Nanobody Mutations at an Inorganic Pyrophosphatase Interface

Target, inorganic pyrophosphatase: MTSSGTVVGFEGISPCSLPLSSQASFWQALDALVASSSIIIDRPRGTAHPRYADDIYPLDYGYLQETSSNDGSGIDVWVGTQAKKNVCAIIVAIDLHKRDSEIKILLGCTLEEKHIILERHNQGKQSAILIEAKVEEV

Starting nanobody, numbered sequentially: EVQLVESGGGLVQAGGSLRLSCAASGFTVDGKNMGWYRQAPGKQRVVVASIFLENHQVYPDSVKGRFTISRDNAKNTVYLQMNSLKPEDTAVYYCAKQGFMPGGESHWGQGTQVTVSS

Computed backbone of the complex, before any changes:
Amino acid sequence: MTSSGTVVGFEGISPCSLPLSSQASFWQALDALVASSSIIIDRPRGTAHPRYADDIYPLDYGYLQETSSNDGSGIDVWVGTQAKKNVCAIIVAIDLHKRDSEIKILLGCTLEEKHIILERHNQGKQSAILIEAKVEEV
Amino acid sequence: EVQLVESGGGLVQAGGSLRLSCAASGFTVDGKNMGWYRQAPGKQRVVVASIFLENHQVYPDSVKGRFTISRDNAKNTVYLQMNSLKPEDTAVYYCAKQGFMPGGESHWGQGTQVTVSS
Repeated sequence: MTSSGTVVGFEGISPCSLPLSSQASFWQALDALVASSSIIIDRPRGTAHPRYADDIYPLDYGYLQETSSNDGSGIDVWVGTQAKKNVCAIIVAIDLHKRDSEIKILLGCTLEEKHIILERHNQGKQSAILIEAKVEEV
Repeated sequence: EVQLVESGGGLVQAGGSLRLSCAASGFTVDGKNMGWYRQAPGKQRVVVASIFLENHQVYPDSVKGRFTISRDNAKNTVYLQMNSLKPEDTAVYYCAKQGFMPGGESHWGQGTQVTVSS
């Protein structure tokens, strides 16, 4: 008698056609998390990485206080130059050296700023995608 | 072969201006992350200007408003315009194609001396 680990298919709904309302609730949850958290900038724009002096932060970088990522530190945030600091995107990164994944939240980033941050997270053993926030209009 | 050659350094009085040039060969500066760094005697090399992708520029507070990085893609050259110079700006200035990690190290020029007298 073999015990099987069954992979449950999502047969009734195509992944490409998932309702926008489920995507909207994800972005609403991120908005709520950011709104209820203090943002701590510990890597100011224009400063060097503490270990790699030629690695310059193109934007303010920090974390959401009193949150956790998979390494136990706060969820990372990048803060752009737009006046309104709303959640505009996330980065989902895989690090093959650390063998982990993380999300990074983008606040108030322009299109160029999003591209800069995505490029930064696609270096060496790190690979990432950027997912833009989409809010369904009522 | 990637090469970066700095020029335009020299002696200047406080309050003066200099424009440094960094001629690049072996790659195109267009769209690359480039920077200017300086190293005073006995000090660590520190960034004074960075340009990312097309035209995203960042500066430390110590030079903000006085220094401007730019590039001329037709000449494959990066510039540092330094205004309102102070004696504490005295250093060897280096151009770099910036990297993000050890082993992916930035390419550096040989440096050009800037001396600001009182």

Every structure and binding effect here comes from computational prediction rather than measurement.

Q: Is N33L/L53F a predicted improvement or a regression in binding?

A: A large regression from the start. In CDR1, leucine cannot reproduce Asn33's hydrogen bond to target Glu119, while CDR2's Leu53, resting against target His115 and Ile116, becomes bulkier. No reliable pose emerges, and neither mutation can be blamed alone.

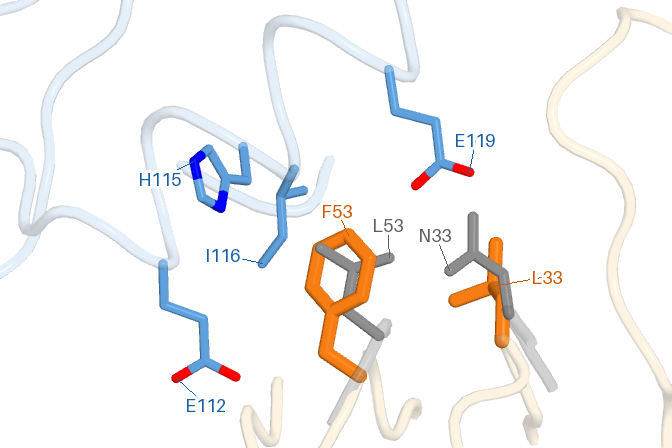
N33L/L53F near target Glu112, His115, Ile116 and Glu119, with old side chains gray, new ones orange and target residues blue. Here and below, any dashes link polar atoms that lie close in one sampled model; the description keeps to bonds found in a majority of the models.

Q: Does H56F reduce the modelled hold on the target?

A: Yes, and the binder's placement becomes uncertain. CDR2's His56 touches target Pro58 and Ile116 and hydrogen-bonds to the Pro58 backbone. Phenylalanine keeps a ring but cannot make that bond, which probably explains the loss.

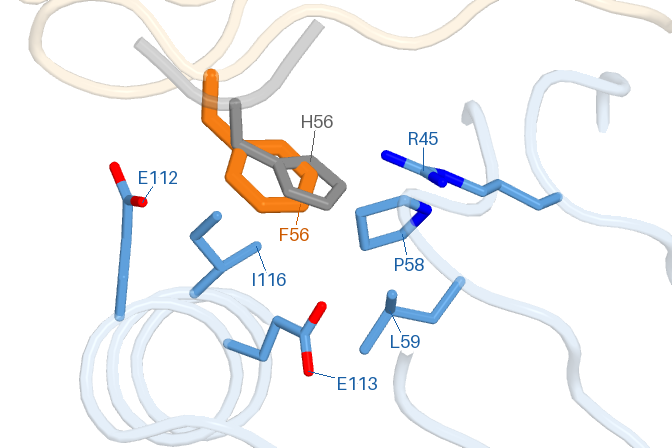
H56F beside target Arg45, Pro58, Glu113 and Ile116.

Q: Is the target expected to be bound less tightly after G99S/S106P?

A: No, about equally tightly, so the starting design stays. In CDR3, Pro106 loses serine's hydrogen bonds to target Asp54, but Ser99 forms backbone bonds to the same residue. These changes may offset each other.

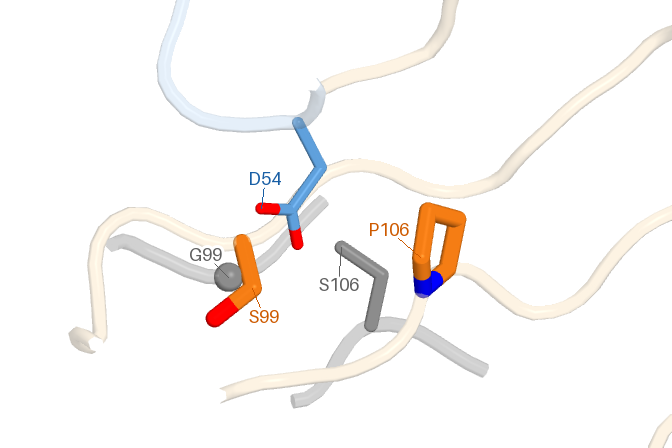
G99S/S106P beside target Asp54.

Q: Assume H56Y is introduced. Is binding predicted to drop?

A: No, it is predicted to rise, making this the best design so far. Tyrosine trades histidine's bond to the target Pro58 backbone for hydrogen bonds to target Arg45 and Glu113, and also lies against Glu112 and Ile116. Binder Asn55 loses its bond to target Glu112. Since phenylalanine fares worse here, the hydroxyl probably supplies the advantage.

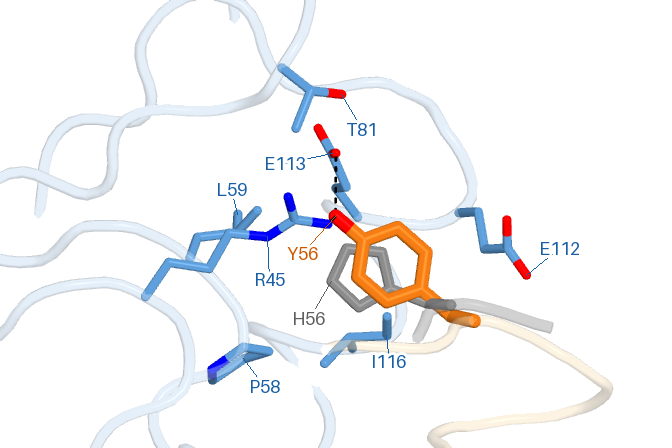
H56Y among target Arg45, Pro58, Glu112, Glu113 and Ile116.

Q: With Tyr56 carried forward in the binder, is L53K/Q98R a predicted improvement or a regression?

A: A large regression, with no dependable pose. Binder Leu53 contacts target Glu112 and Ile116, and CDR3's Gln98 contacts target Asp54 and Ile56. Positive charges might seem suited to those acidic residues, but long, charged side chains may fit poorly against the isoleucines.

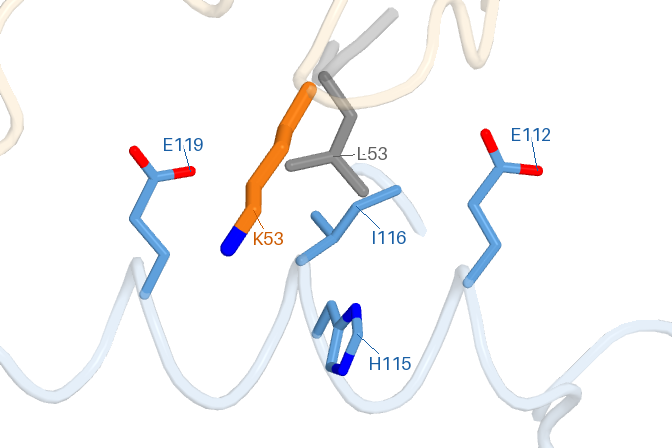
L53K laid onto the earlier pose, near target Glu112, His115, Ile116 and Glu119.

Q: Does V58D/M101Y loosen the predicted hold?

A: Yes, greatly, leaving the placement unresolved. CDR2's Val58 sits against target Arg45 and Pro58, and CDR3's Met101 against target His49 and Tyr52. A charge beside the proline could be costly, as could a rigid ring replacing flexible methionine.

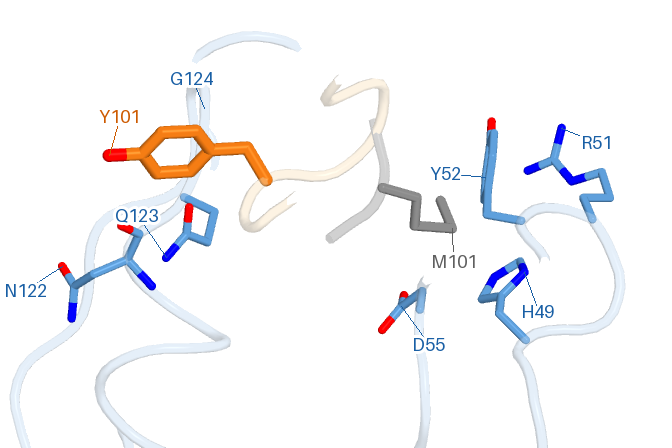
M101Y superimposed on the earlier pose, near target His49, Tyr52 and Asp55.

Q: Will the modelled grip be less tight after F100Y/M101S?

A: No, far tighter, and both CDR3 mutations join the best design so far. Tyr100 keeps phenylalanine's contacts with target Arg120 and Gln123 and adds Glu119. Ser101 still touches target Tyr52 and now hydrogen-bonds to target Asp55 through both backbone and side chain. A small hydroxyl-bearing residue plausibly suits that carboxylate, though the trial does not separate the two mutations.

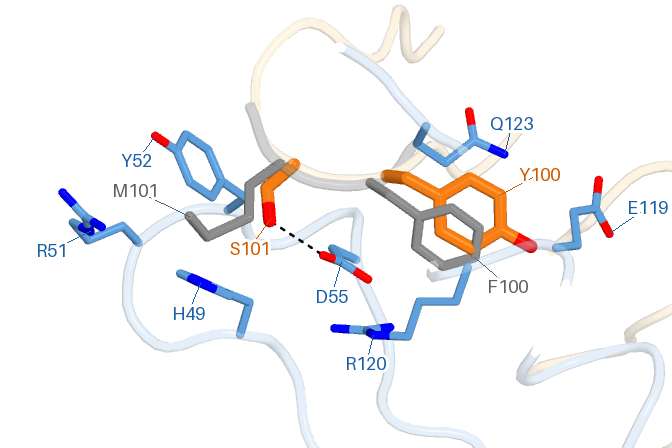
F100Y/M101S with target Tyr52, Asp55, Glu119, Arg120 and Gln123.

Q: Suppose Y56K is made. Is binding predicted to fall?

A: Yes, steeply, and no trustworthy pose remains. Binder Tyr56 bonds to both target Arg45 and Glu113. Lysine could pair with the glutamate, but it may repel the arginine and has no ring to lay against target Ile116.

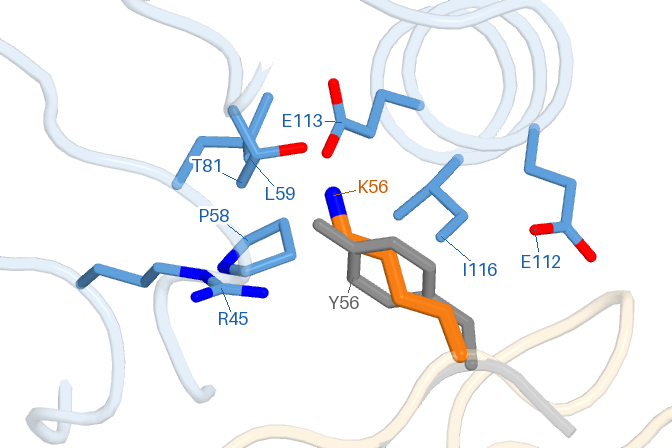
Y56K laid onto the earlier pose, among target Arg45, Glu112, Glu113 and Ile116.

Q: Is F52W/S101M a predicted step forward or back?

A: A long step back, without a settled pose. CDR2's Phe52 rests on a hydrophobic patch of target Ile56, Pro58 and Ile116, where tryptophan may be too large. Restoring binder Met101 also removes the hydroxyl that bonds to target Asp55.

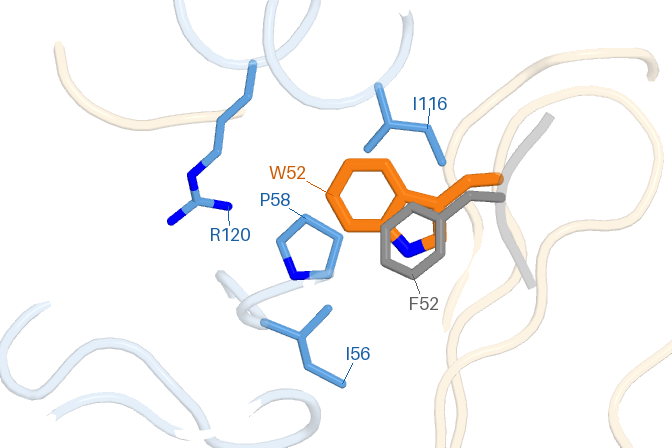
F52W near target Ile56, Pro58, Ile116 and Arg120.

Q: Does F52Y/S101W weaken the computed hold?

A: Yes, severely. Binder Tyr52 retains contact with target Pro58 and Ile116 but loses Ile56. Binder Trp101 hydrogen-bonds to the target's Tyr52 instead of Asp55, and framework Tyr37 lets go of target Ala53. The new bond apparently cannot repay these losses.

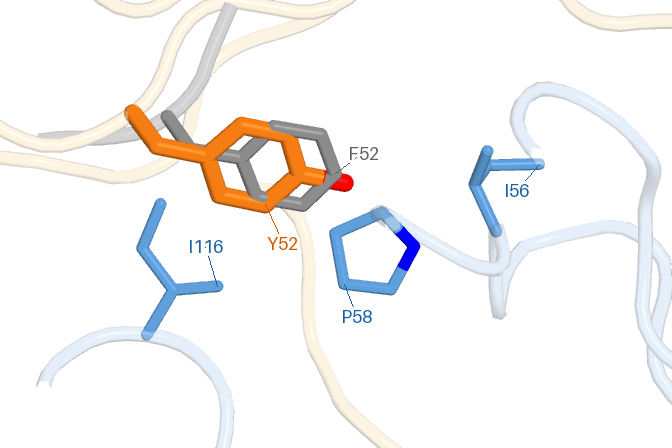
F52Y beside target Ile56, Pro58 and Ile116.

Q: Is the target expected to be held less tightly after Y100K?

A: Yes, less tightly. Lysine leaves the tyrosine's site on target Glu119, Arg120 and Gln123 and touches target Asp55 instead. A broad ring against those long side chains seems more valuable than a positive charge near the aspartate.

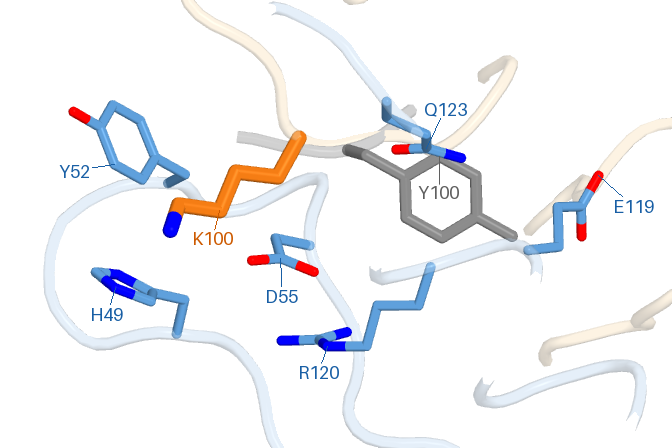
Y100K with target Asp55, Glu119, Arg120 and Gln123.

Q: Assume Y56R/P102Y is introduced. Is binding predicted to drop?

A: Yes, sharply, and the binder cannot be placed reliably. Arginine removes the tyrosine bridging target Arg45 and Glu113, while CDR3 loses Pro102, which touches target Tyr52. The earlier Y56K result casts suspicion on the arginine, without isolating it here.

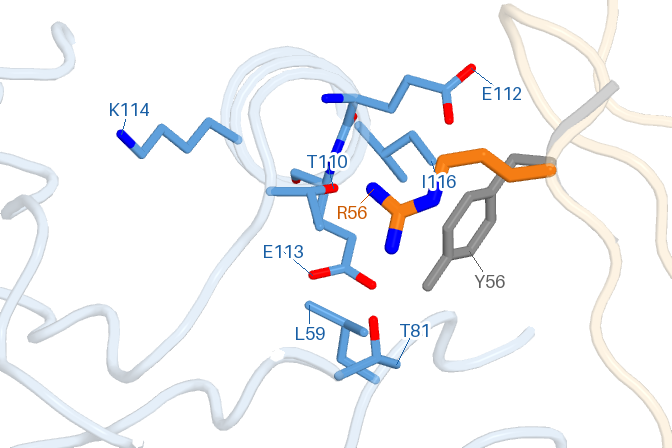
Y56R superimposed on the earlier pose, near target Glu112, Glu113 and Ile116.

Q: For predicted binding, is Y100Q an improvement or a regression?

A: A regression. Glutamine gives up the contacts with target Glu119, Arg120 and Gln123 and only grazes Asp54. As with lysine, a flexible polar chain appears to be a poor substitute for the ring.

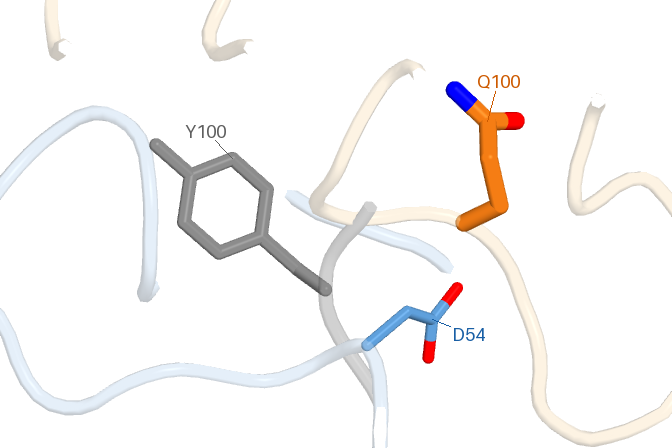
Y100Q near target Asp54, with the old binder laid onto the new pose.

Q: Does F52Y/S101Y reduce the modelled hold?

A: Yes, greatly, and the pose is uncertain. One mutation adds a hydroxyl at the target's hydrophobic patch, and the other replaces the serine bonded to target Asp55 with a bulky ring. Either could be responsible.

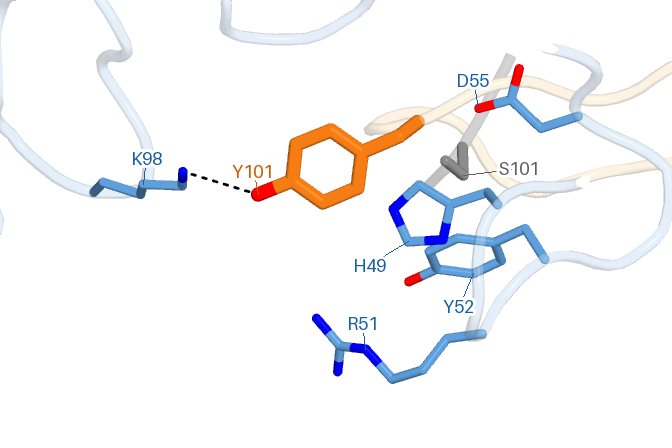
S101Y near target His49, Arg51, Tyr52 and Asp55.

Q: Will predicted binding be less tight after F52N/Y100T?

A: Yes, far less, with no convincing pose. The binder loses two rings, one against target Ile56, Pro58 and Ile116, the other against target Glu119, Arg120 and Gln123. Short polar replacements probably cannot cover either surface.

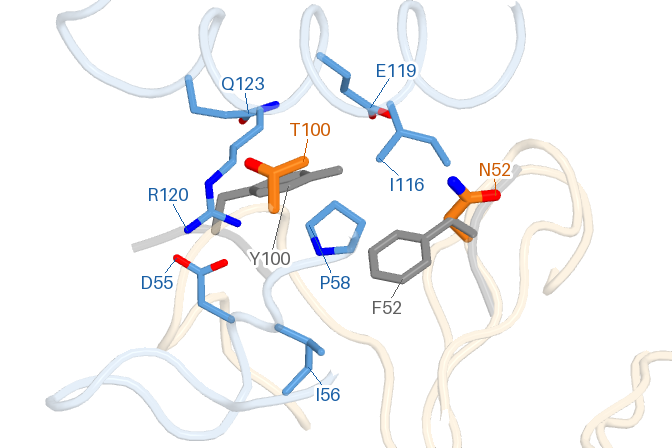
F52N/Y100T laid onto the earlier pose, with target Ile56, Pro58, Ile116, Arg120 and Gln123.

Q: Suppose L53F/P102Y is made. Is binding predicted to fall?

A: No, it is predicted to rise, and both mutations are kept. Binder Phe53 adds target His115 to leucine's contacts with Glu112 and Ile116. Binder Tyr102 exchanges proline's contact with target Tyr52 for Arg120 and Gln123, hydrogen-bonding to the Arg120 backbone. Wider coverage may explain the gain, though neither mutation is tested alone. Their success points toward N33L and Y56R as the liabilities in the earlier pairings.

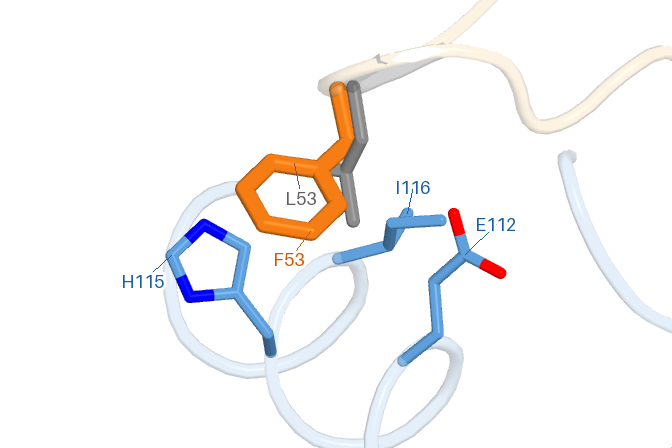
L53F beside target Glu112, His115 and Ile116.

Q: Which design ranks best overall?

A: The one carrying L53F/H56Y/F100Y/M101S/P102Y, predicted to bind far better than the start: EVQLVESGGGLVQAGGSLRLSCAASGFTVDGKNMGWYRQAPGKQRVVVASIFFENYQVYPDSVKGRFTISRDNAKNTVYLQMNSLKPEDTAVYYCAKQGYSYGGESHWGQGTQVTVSS

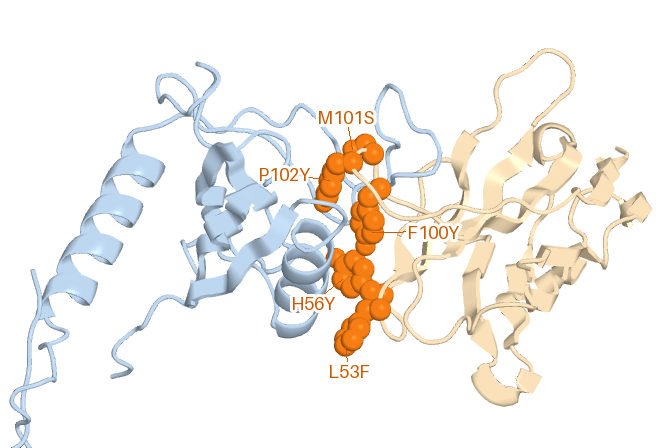
The final complex, target pale blue and binder pale orange, with side chains that differ from the start as orange spheres.

Q: What does this target want from a binder?

A: In CDR2, the predictions favor Phe52 on target Ile56, Pro58 and Ile116, Phe53 against the helix around target His115, and Tyr56 bridging target Arg45 and Glu113. In CDR3, they favor rings at 100 and 102 against target Arg120 and Gln123, flanking a small Ser101 bonded to target Asp55. Binder Gly99, Ser106 and Trp108 engage target Asp54, while framework Tyr37 bonds to the target Ala53 backbone.

The predictions disfavor phenylalanine or lysine at binder position 56 and flexible polar residues at 100. Less certainly, since the evidence comes from paired mutations, they discourage replacing binder Asn33 or Phe52, enlarging Ser101, or placing positive charge at 53 or 98 or negative charge at 58.